Student: This site mixes exposed greasy side chains with polar loops and bare backbone. How can a small binder cover the first without wasting the hydrogen bonds of the rest? The target is a DUF2147 domain-containing protein from an unclassified Rheinheimera.

Target sequence: MFYNAFISLSLIITFVSFPVFSQSCDIAGIWKHAEKDVSLLLDTSLQTIKVKQHSLNAGAQGLTVVKNLLPDVAQPNLWSGDIYSADINAFVPVQLKSPDCTTLLITDNAESKKEILRLIRY

Starting minibinder, 87 residues: DEEEEEEALDEMDDDELANLLRFAKNVIEGSDDEQRRAIAQRLYDALKRFLRSGKSPRSRRQVRRYFRAFFKELGLDFADPAAPGQQ

Predicted starting complex, target first:
């Protein structure tokens, strides 16, 4: 005598075949600045975002823009890091968010959450 | 006003400083823009003095000024508010 367990198994298989978005997007790789002709390389093992190519400034390749890039332990698609500020002449703390894994938003760490930088997946 | 503060230079290890020297030299040798070359040359010379002096406070102030100018000239000051009409 068998129950209706087979119907439940079919639903499980359907959900298992759905692509599972990694809780932390794999944000490593090449990102394009939303407005400037600049591409950046995000390297999660080095914990950096560096200039990959700058069409007007070929010598800028490899310059560090963000460092200490670390995933948030509690929130998926949230990272912390330090971005260089020329006005302060220091690396300042920021938050990075990638809610759709194709846009990376960098915001200040104040309650204003002002957008500083917007990157698009190359 | 020269406090022990968290400056970009104080957060850089020797490998990062060497990379910065190399970047400045690459701009000096490869840029077609005379102003960028001049700013990069000032940063390069200041960095060499900074390292040669054992990272003295006086030389640090010079590197800090030219490092800031270098990033602004390259348009890499993403964290700073942009005025309308900037590049």
């Amino acid at each position: 005598m068998f129950y209706n367990a087979f119907i439940s198994l079919s639903l499980i298989i359907t959900f298992v075949s759905f692509p599972v978005f990694s809780q932390s997007c794999d944000i490593a790789g090449i990102w394009k600045h939303a407005e400037k002709d600049v591409s950046l390389l995000l390297d999660t093992s080095l914990q950096t975002i560096k200039v990959k190519q700058h069409s007007l400034n070929a010598g800028a390749q490899g310059l560090t823009v963000v460092k200490n890039l670390l995933p948030d332990v509690a929130q998926p698609n949230l990272w912390s890091g330090d971005i260089y500020s020329a006005d302060i002449n220091a690396f300042v703390p920021v938050q990075l968010k990638s809610p759709d894994c194709t846009t990376l938003l960098i915001t200040d760490n104040a309650e204003s959450k002002k957008e500083i930088l917007r990157l698009i997946r190359y | 006003d020269e406090e022990e503060e968290e400056e970009a230079l104080d957060e850089m290890d020797d490998d990062e400083l060497a990379n910065l020297l190399r970047f400045a030299k690459n701009v000096i040798e490869g840029s077609d823009d005379e102003q960028r070359r001049a700013i990069a040359q000032r940063l390069y010379d200041a960095l060499k003095r900074f390292l040669r002096s054992g990272k003295s406070p006086r030389s640090r102030r010079q590197v800090r000024r030219y490092f800031r100018a270098f990033f602004k000239e390259l348009g890499l000051d993403f964290a700073d508010p942009a005025a309308p009409g900037q590049q």

Tutor: Burying nonpolar surface helps, but polar groups stripped of water need new partners. The binder starts with helices 1 and 3 against target L63, helix 3 also against target Y84, and loops reaching to either side. Every structure and outcome here is computed, and none is measured.

Student: What happens with R36Y+L76Y?

Tutor: The pair comes out behind in the prediction, so the starting sequence remains the working design. Binder R36 in helix 2 hydrogen-bonds to target N57, while loop residue L76 rests on target V51 and L63. Two tyrosines may be too bulky, but the variant has no reliable pose, and I cannot single out either replacement.

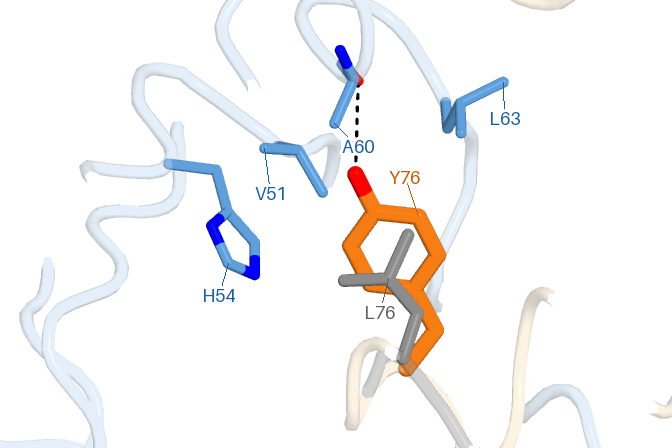
L76Y near target V51, H54, A60 and L63, with the old side chain gray, the new one orange and target residues blue. These views use one predicted model apiece and draw its polar contacts as dashes; the description keeps to bonds found in a majority of the models.

Student: And A8G, in the binder's opening loop?

Tutor: It is computed to be unfavorable. Alanine nestles against target Y84, A90 and F91, and its backbone hydrogen-bonds to that of target N89. Glycine's placement is uncertain, but losing the methyl group and loosening the chain could undermine both interactions.

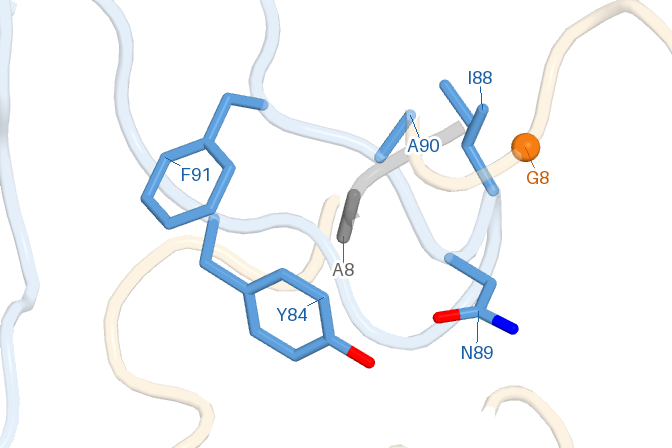
A8G laid onto the earlier pose, with target Y84, I88, N89, A90 and F91.

Student: What about F71M in helix 3?

Tutor: The modelled interface improves, and this becomes the working design. Phenylalanine touches target L63 and Y84, whereas methionine keeps only Y84. Binder A8 also loses contact with Y84, and salt bridges from binder E11 and K72 to target K67 and D87 disappear. Those losses do not explain a gain; perhaps the flexible chain fits more comfortably than a rigid ring.

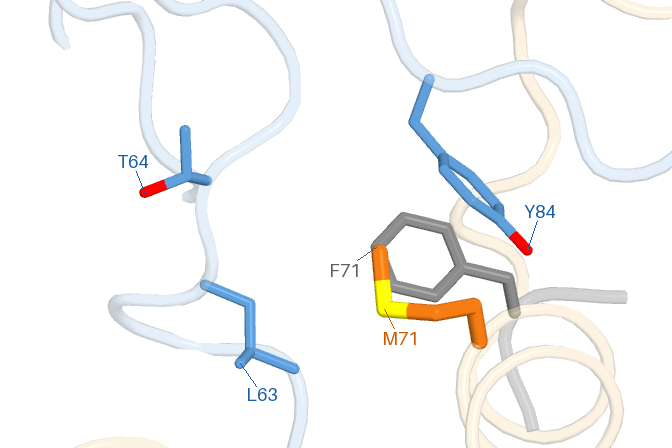
F71M beside target L63, T64 and Y84.

Student: Does shortening an acid with E5D matter?

Tutor: The prediction is essentially unchanged, and E5 stays. This loop glutamate only grazes target I88, and aspartate makes no lasting contact, so little seems to be at stake.

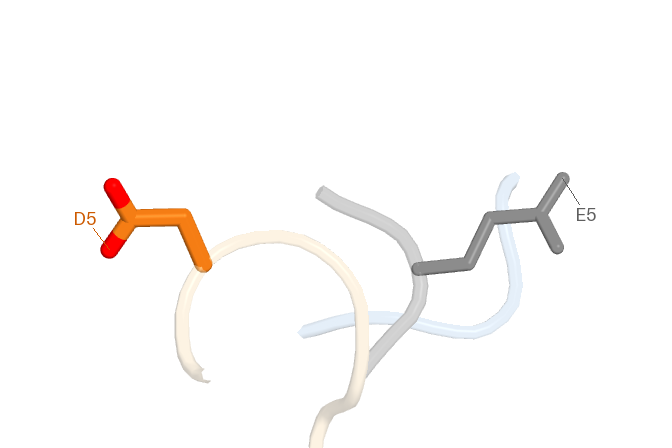
E5D, with the old binder laid onto the new pose and no target residue close enough to draw.

Student: How does M71A fare?

Tutor: It underperforms in silico, so methionine remains. No trustworthy pose emerges, but alanine is probably too short to reach target Y84 as methionine does. Simply making this position smaller is not enough.

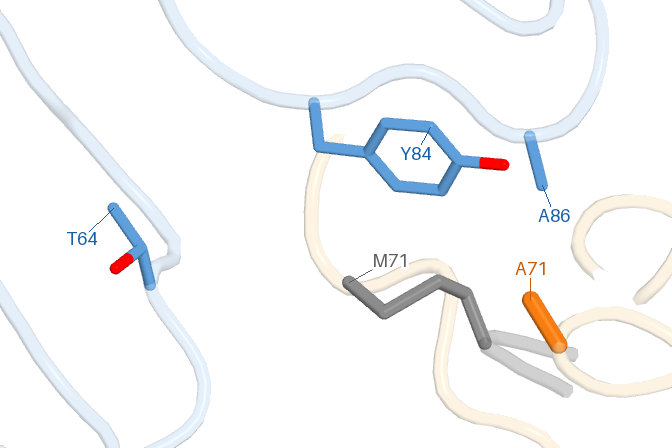
M71A with target T64, Y84 and A86.

Student: One helical turn away, what does F67E do?

Tutor: The modelled interface deteriorates sharply. Binder F67 lies against target Y84, another aromatic side chain. The variant cannot be placed with confidence, but glutamate would remove that nonpolar partner and bring a charge where shedding water is costly.

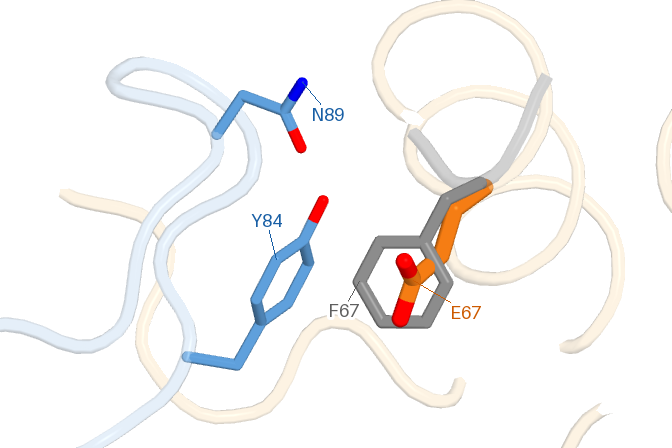
F67E laid onto the earlier pose, near target Y84 and N89.

Student: And F78Y, which adds a hydroxyl?

Tutor: That design is predicted to bind much worse. F78, in the loop after helix 3, sits among target H33, K36, V65 and L117. The hydroxyl might crowd these neighbors or be buried without a partner, though there is no dependable pose to settle it. We keep phenylalanine.

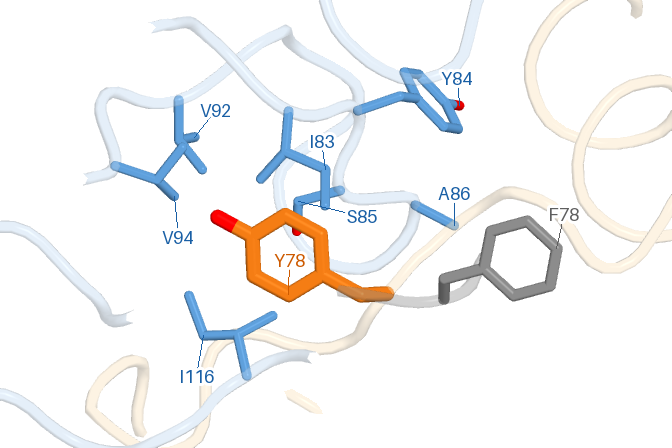
F78Y laid onto the earlier pose, with target I83, Y84, S85, A86, V92, V94 and I116.

Student: Further along that loop, what about D80G?

Tutor: It comes out behind in the prediction. Binder D80 hydrogen-bonds to target S85 and to the backbone of target A86 and D87. Glycine would relieve the repulsion from D87 but has no side chain for those bonds. Its pose is unresolved, so I can only infer that the bonds outweigh the repulsion.

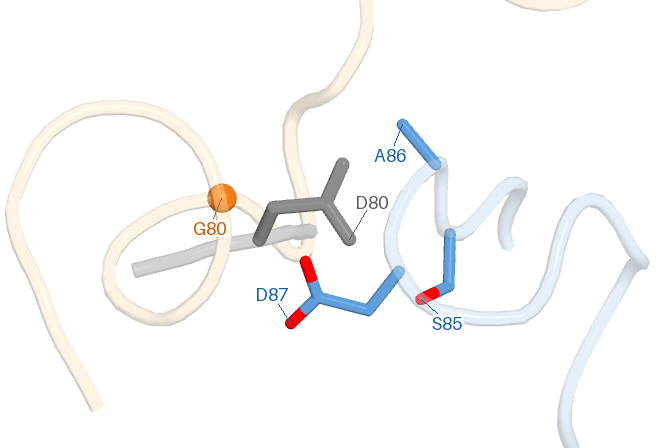
D80G next to target S85, A86 and D87.

Student: What comes of R36Q+M71F?

Tutor: Together they are computed to be unfavorable and are dropped. Binder R36 hydrogen-bonds to target N57 and M71 touches target Y84, but what their replacements do is unclear without a credible pose. Restoring phenylalanine undoes an earlier gain, which could suffice, so glutamine's own effect is unknown.

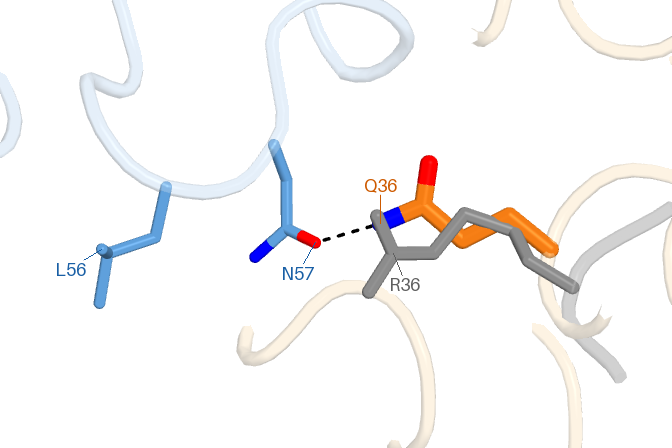
R36Q near target L56 and N57.

Student: And Q86H, in the binder's tail?

Tutor: It comes out about level in the prediction, leaving the working design as it is. Glutamine merely brushes target E35, and histidine finds no steady partner. This position appears peripheral.

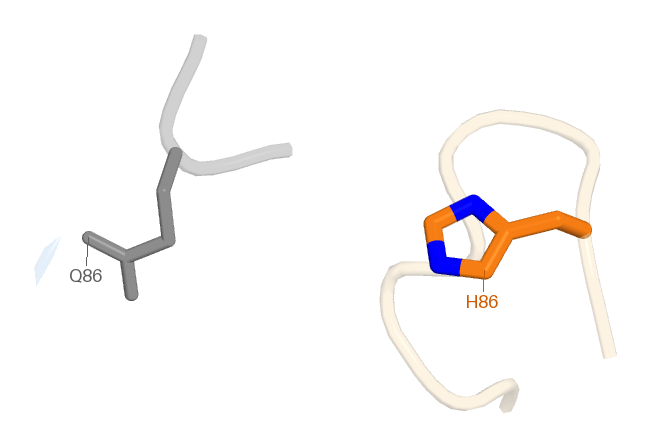
Q86H, with the old binder laid onto the new pose and no target residue within drawing range.

Student: What does F23V do in helix 1?

Tutor: It outperforms the working design in silico by a wide margin and takes its place. Phenylalanine contacts target G62 and L63; valine contacts target A60 and L63. Binder N19 now hydrogen-bonds to the backbone of target G62, binder N26 meets target G59, and M71 reaches L63, although binder L74 leaves A60. Glycines leave this target loop's backbone exposed, and the smaller side chain plausibly lets the helix settle against it.

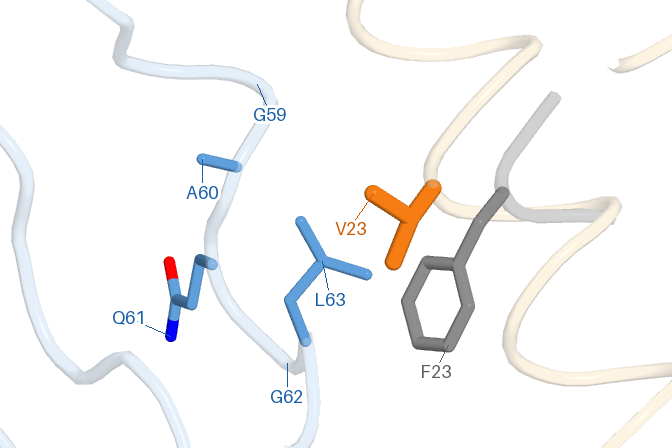
F23V against target G59, A60, Q61, G62 and L63.

Student: How about R36A+R64K?

Tutor: This pair is predicted to bind better, and both carry forward. Alanine gives up arginine's hydrogen bond to target N57 and hardly reaches it, but binder S31 now bonds to N57, and L74 regains target A60. In helix 3, K64 retains the bond to target N89 that R64 makes through its backbone. So N57 seems able to take another partner, though neither replacement can be credited separately.

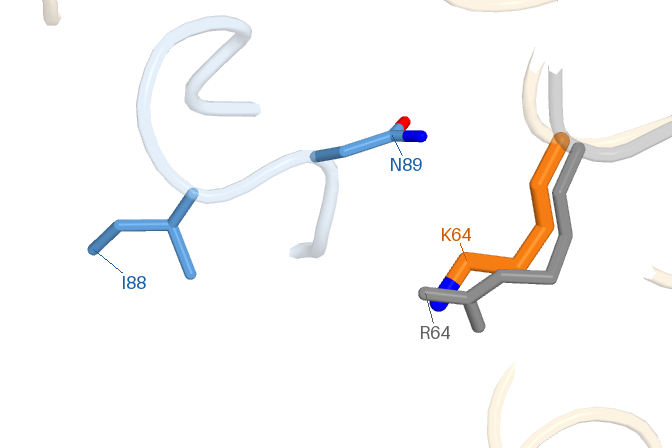
R64K beside target I88 and N89.

Student: And R68L, also in helix 3?

Tutor: The modelled interface is about as good as before, and R68 stays. Arginine lies against target A86 and N89 and hydrogen-bonds to the A86 backbone. Leucine preserves the packing without the bond, suggesting that this bond adds little or that leucine's nonpolar surface compensates.

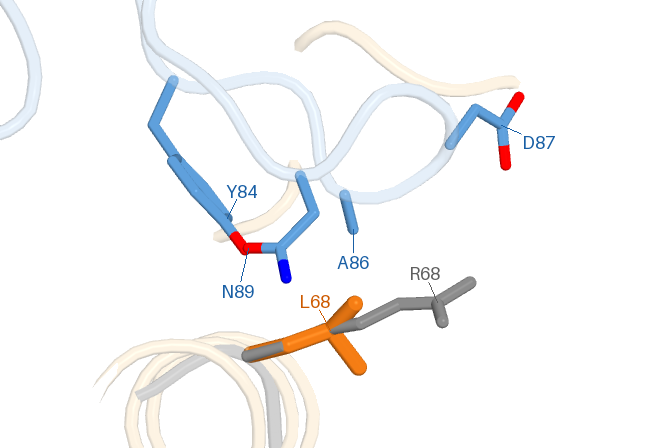
R68L with target Y84, A86, D87 and N89.

Student: What happens with R22H+M71L+A79Y?

Tutor: The combination underperforms in silico and is set aside. Histidine in helix 1 loses arginine's faint contact with target Q61 and G62. Leucine keeps target Y84 but trades L63 for A86. In the loop, tyrosine retains alanine's contacts with target I83 and S85, adds target V92, D108 and I116, and bonds to S85 through its backbone.

Elsewhere, binder M12 gains Y84, F67 gains L63, and R68 forms a salt bridge with target D87. However, binder K64 and R68 let go of target N89, and F70 leaves L63. The rearrangement may cost more than the added surface repays, with no single replacement clearly responsible.

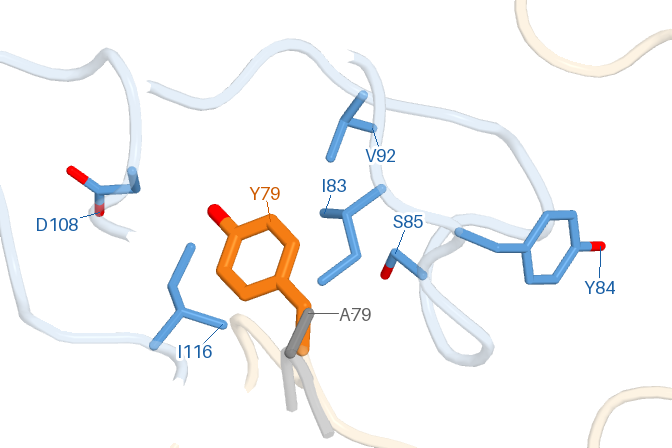
A79Y among target I83, Y84, S85, V92, D108 and I116.

Student: What about E6V+G30E+D33N?

Tutor: These come out ahead in the prediction and all enter the working design. Binder G30, in helix 1, has no stable contact, whereas glutamate lies along target A58 and G59 and hydrogen-bonds to the G59 backbone. Loop residue D33 only skims target N57, while asparagine bonds to it. V6 lightly touches target A90, where E6 has no regular partner.

Binder E7 also gains a hydrogen bond to target N89 and A8 returns to target Y84, while L74 loses target A60 and A79 loses target I83. Better polar pairing is a plausible cause, but the replacements' shares cannot be separated.

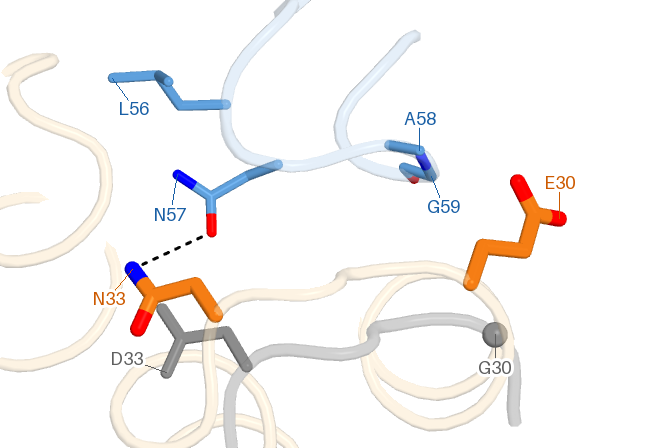
G30E+D33N along target L56, N57, A58 and G59.

Student: And E7L+L74S?

Tutor: That is computed to be strongly unfavorable. Leucine in the opening loop forfeits glutamate's bond to target N89 and only grazes target A90. In helix 3, serine keeps the backbone bond to target H54 and adds a bond to target N57, but loses leucine's packing against both. Binder A8 loses target Y84 and its backbone bond with N89, and V27 loses target A60. New contacts from binder K64 to N89 and L76 to H54 apparently cannot compensate. Either replacement, or both, could be responsible.

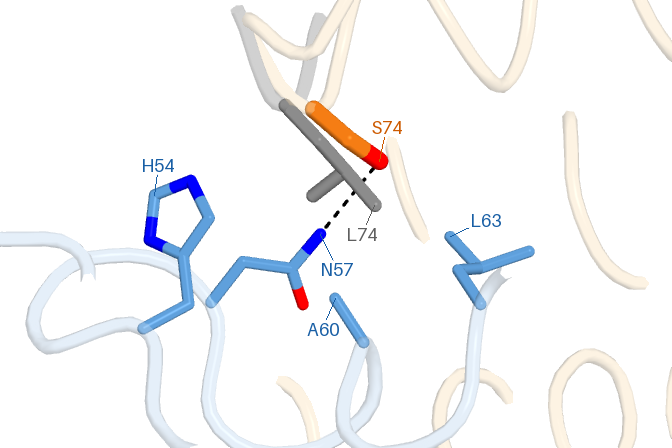
L74S near target H54, N57, A60 and L63.

Student: Which design is best overall?

Tutor: The one carrying E6V+F23V+G30E+D33N+R36A+R64K+M71F's reverse, F71M. It is predicted to bind far better than the start, with a confidently modelled interface.

Final sequence: DEEEEVEALDEMDDDELANLLRVAKNVIEESDNEQARAIAQRLYDALKRFLRSGKSPRSRRQVKRYFRAFMKELGLDFADPAAPGQQ

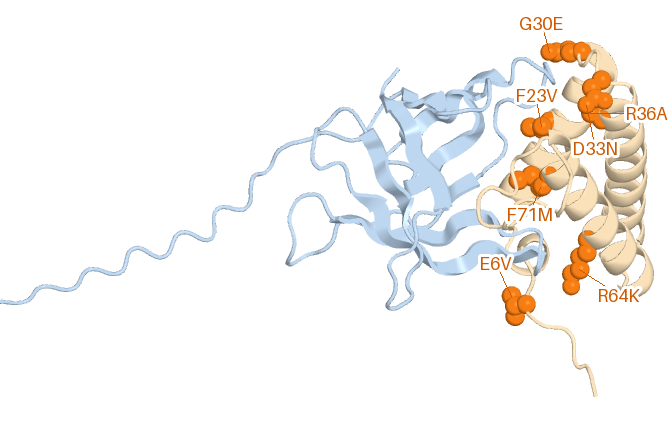
The whole final complex, with the target pale blue, the binder pale orange and side chains that differ from the start as orange spheres.

Student: So what does this target want from a binder?

Tutor: The predictions favor fitted nonpolar side chains over target L63 and Y84: compact valine at binder position 23, flexible methionine at 71 and phenylalanine at 67. They also favor phenylalanine at 78, against target H33, V65 and L117, and alanine at 8, against target Y84 and F91. Leucines at 74 and 76 extend the packing, though each is changed only in combination.

Around this, they favor hydrogen-bonding partners, especially binder D80 for target S85 through D87. With less individual evidence, binder N19 and E30 suit the backbone of target G62 and G59, S31 and N33 suit target N57, and E7 suits target N89. Binder positions 5, 68 and 86 tolerate the replacements tried.

The predictions argue against a negative charge at 67, a ring hydroxyl at 78, phenylalanine at 23, alanine at 71 and glycine at 8 or 80. Close fit appears to matter more than sheer bulk.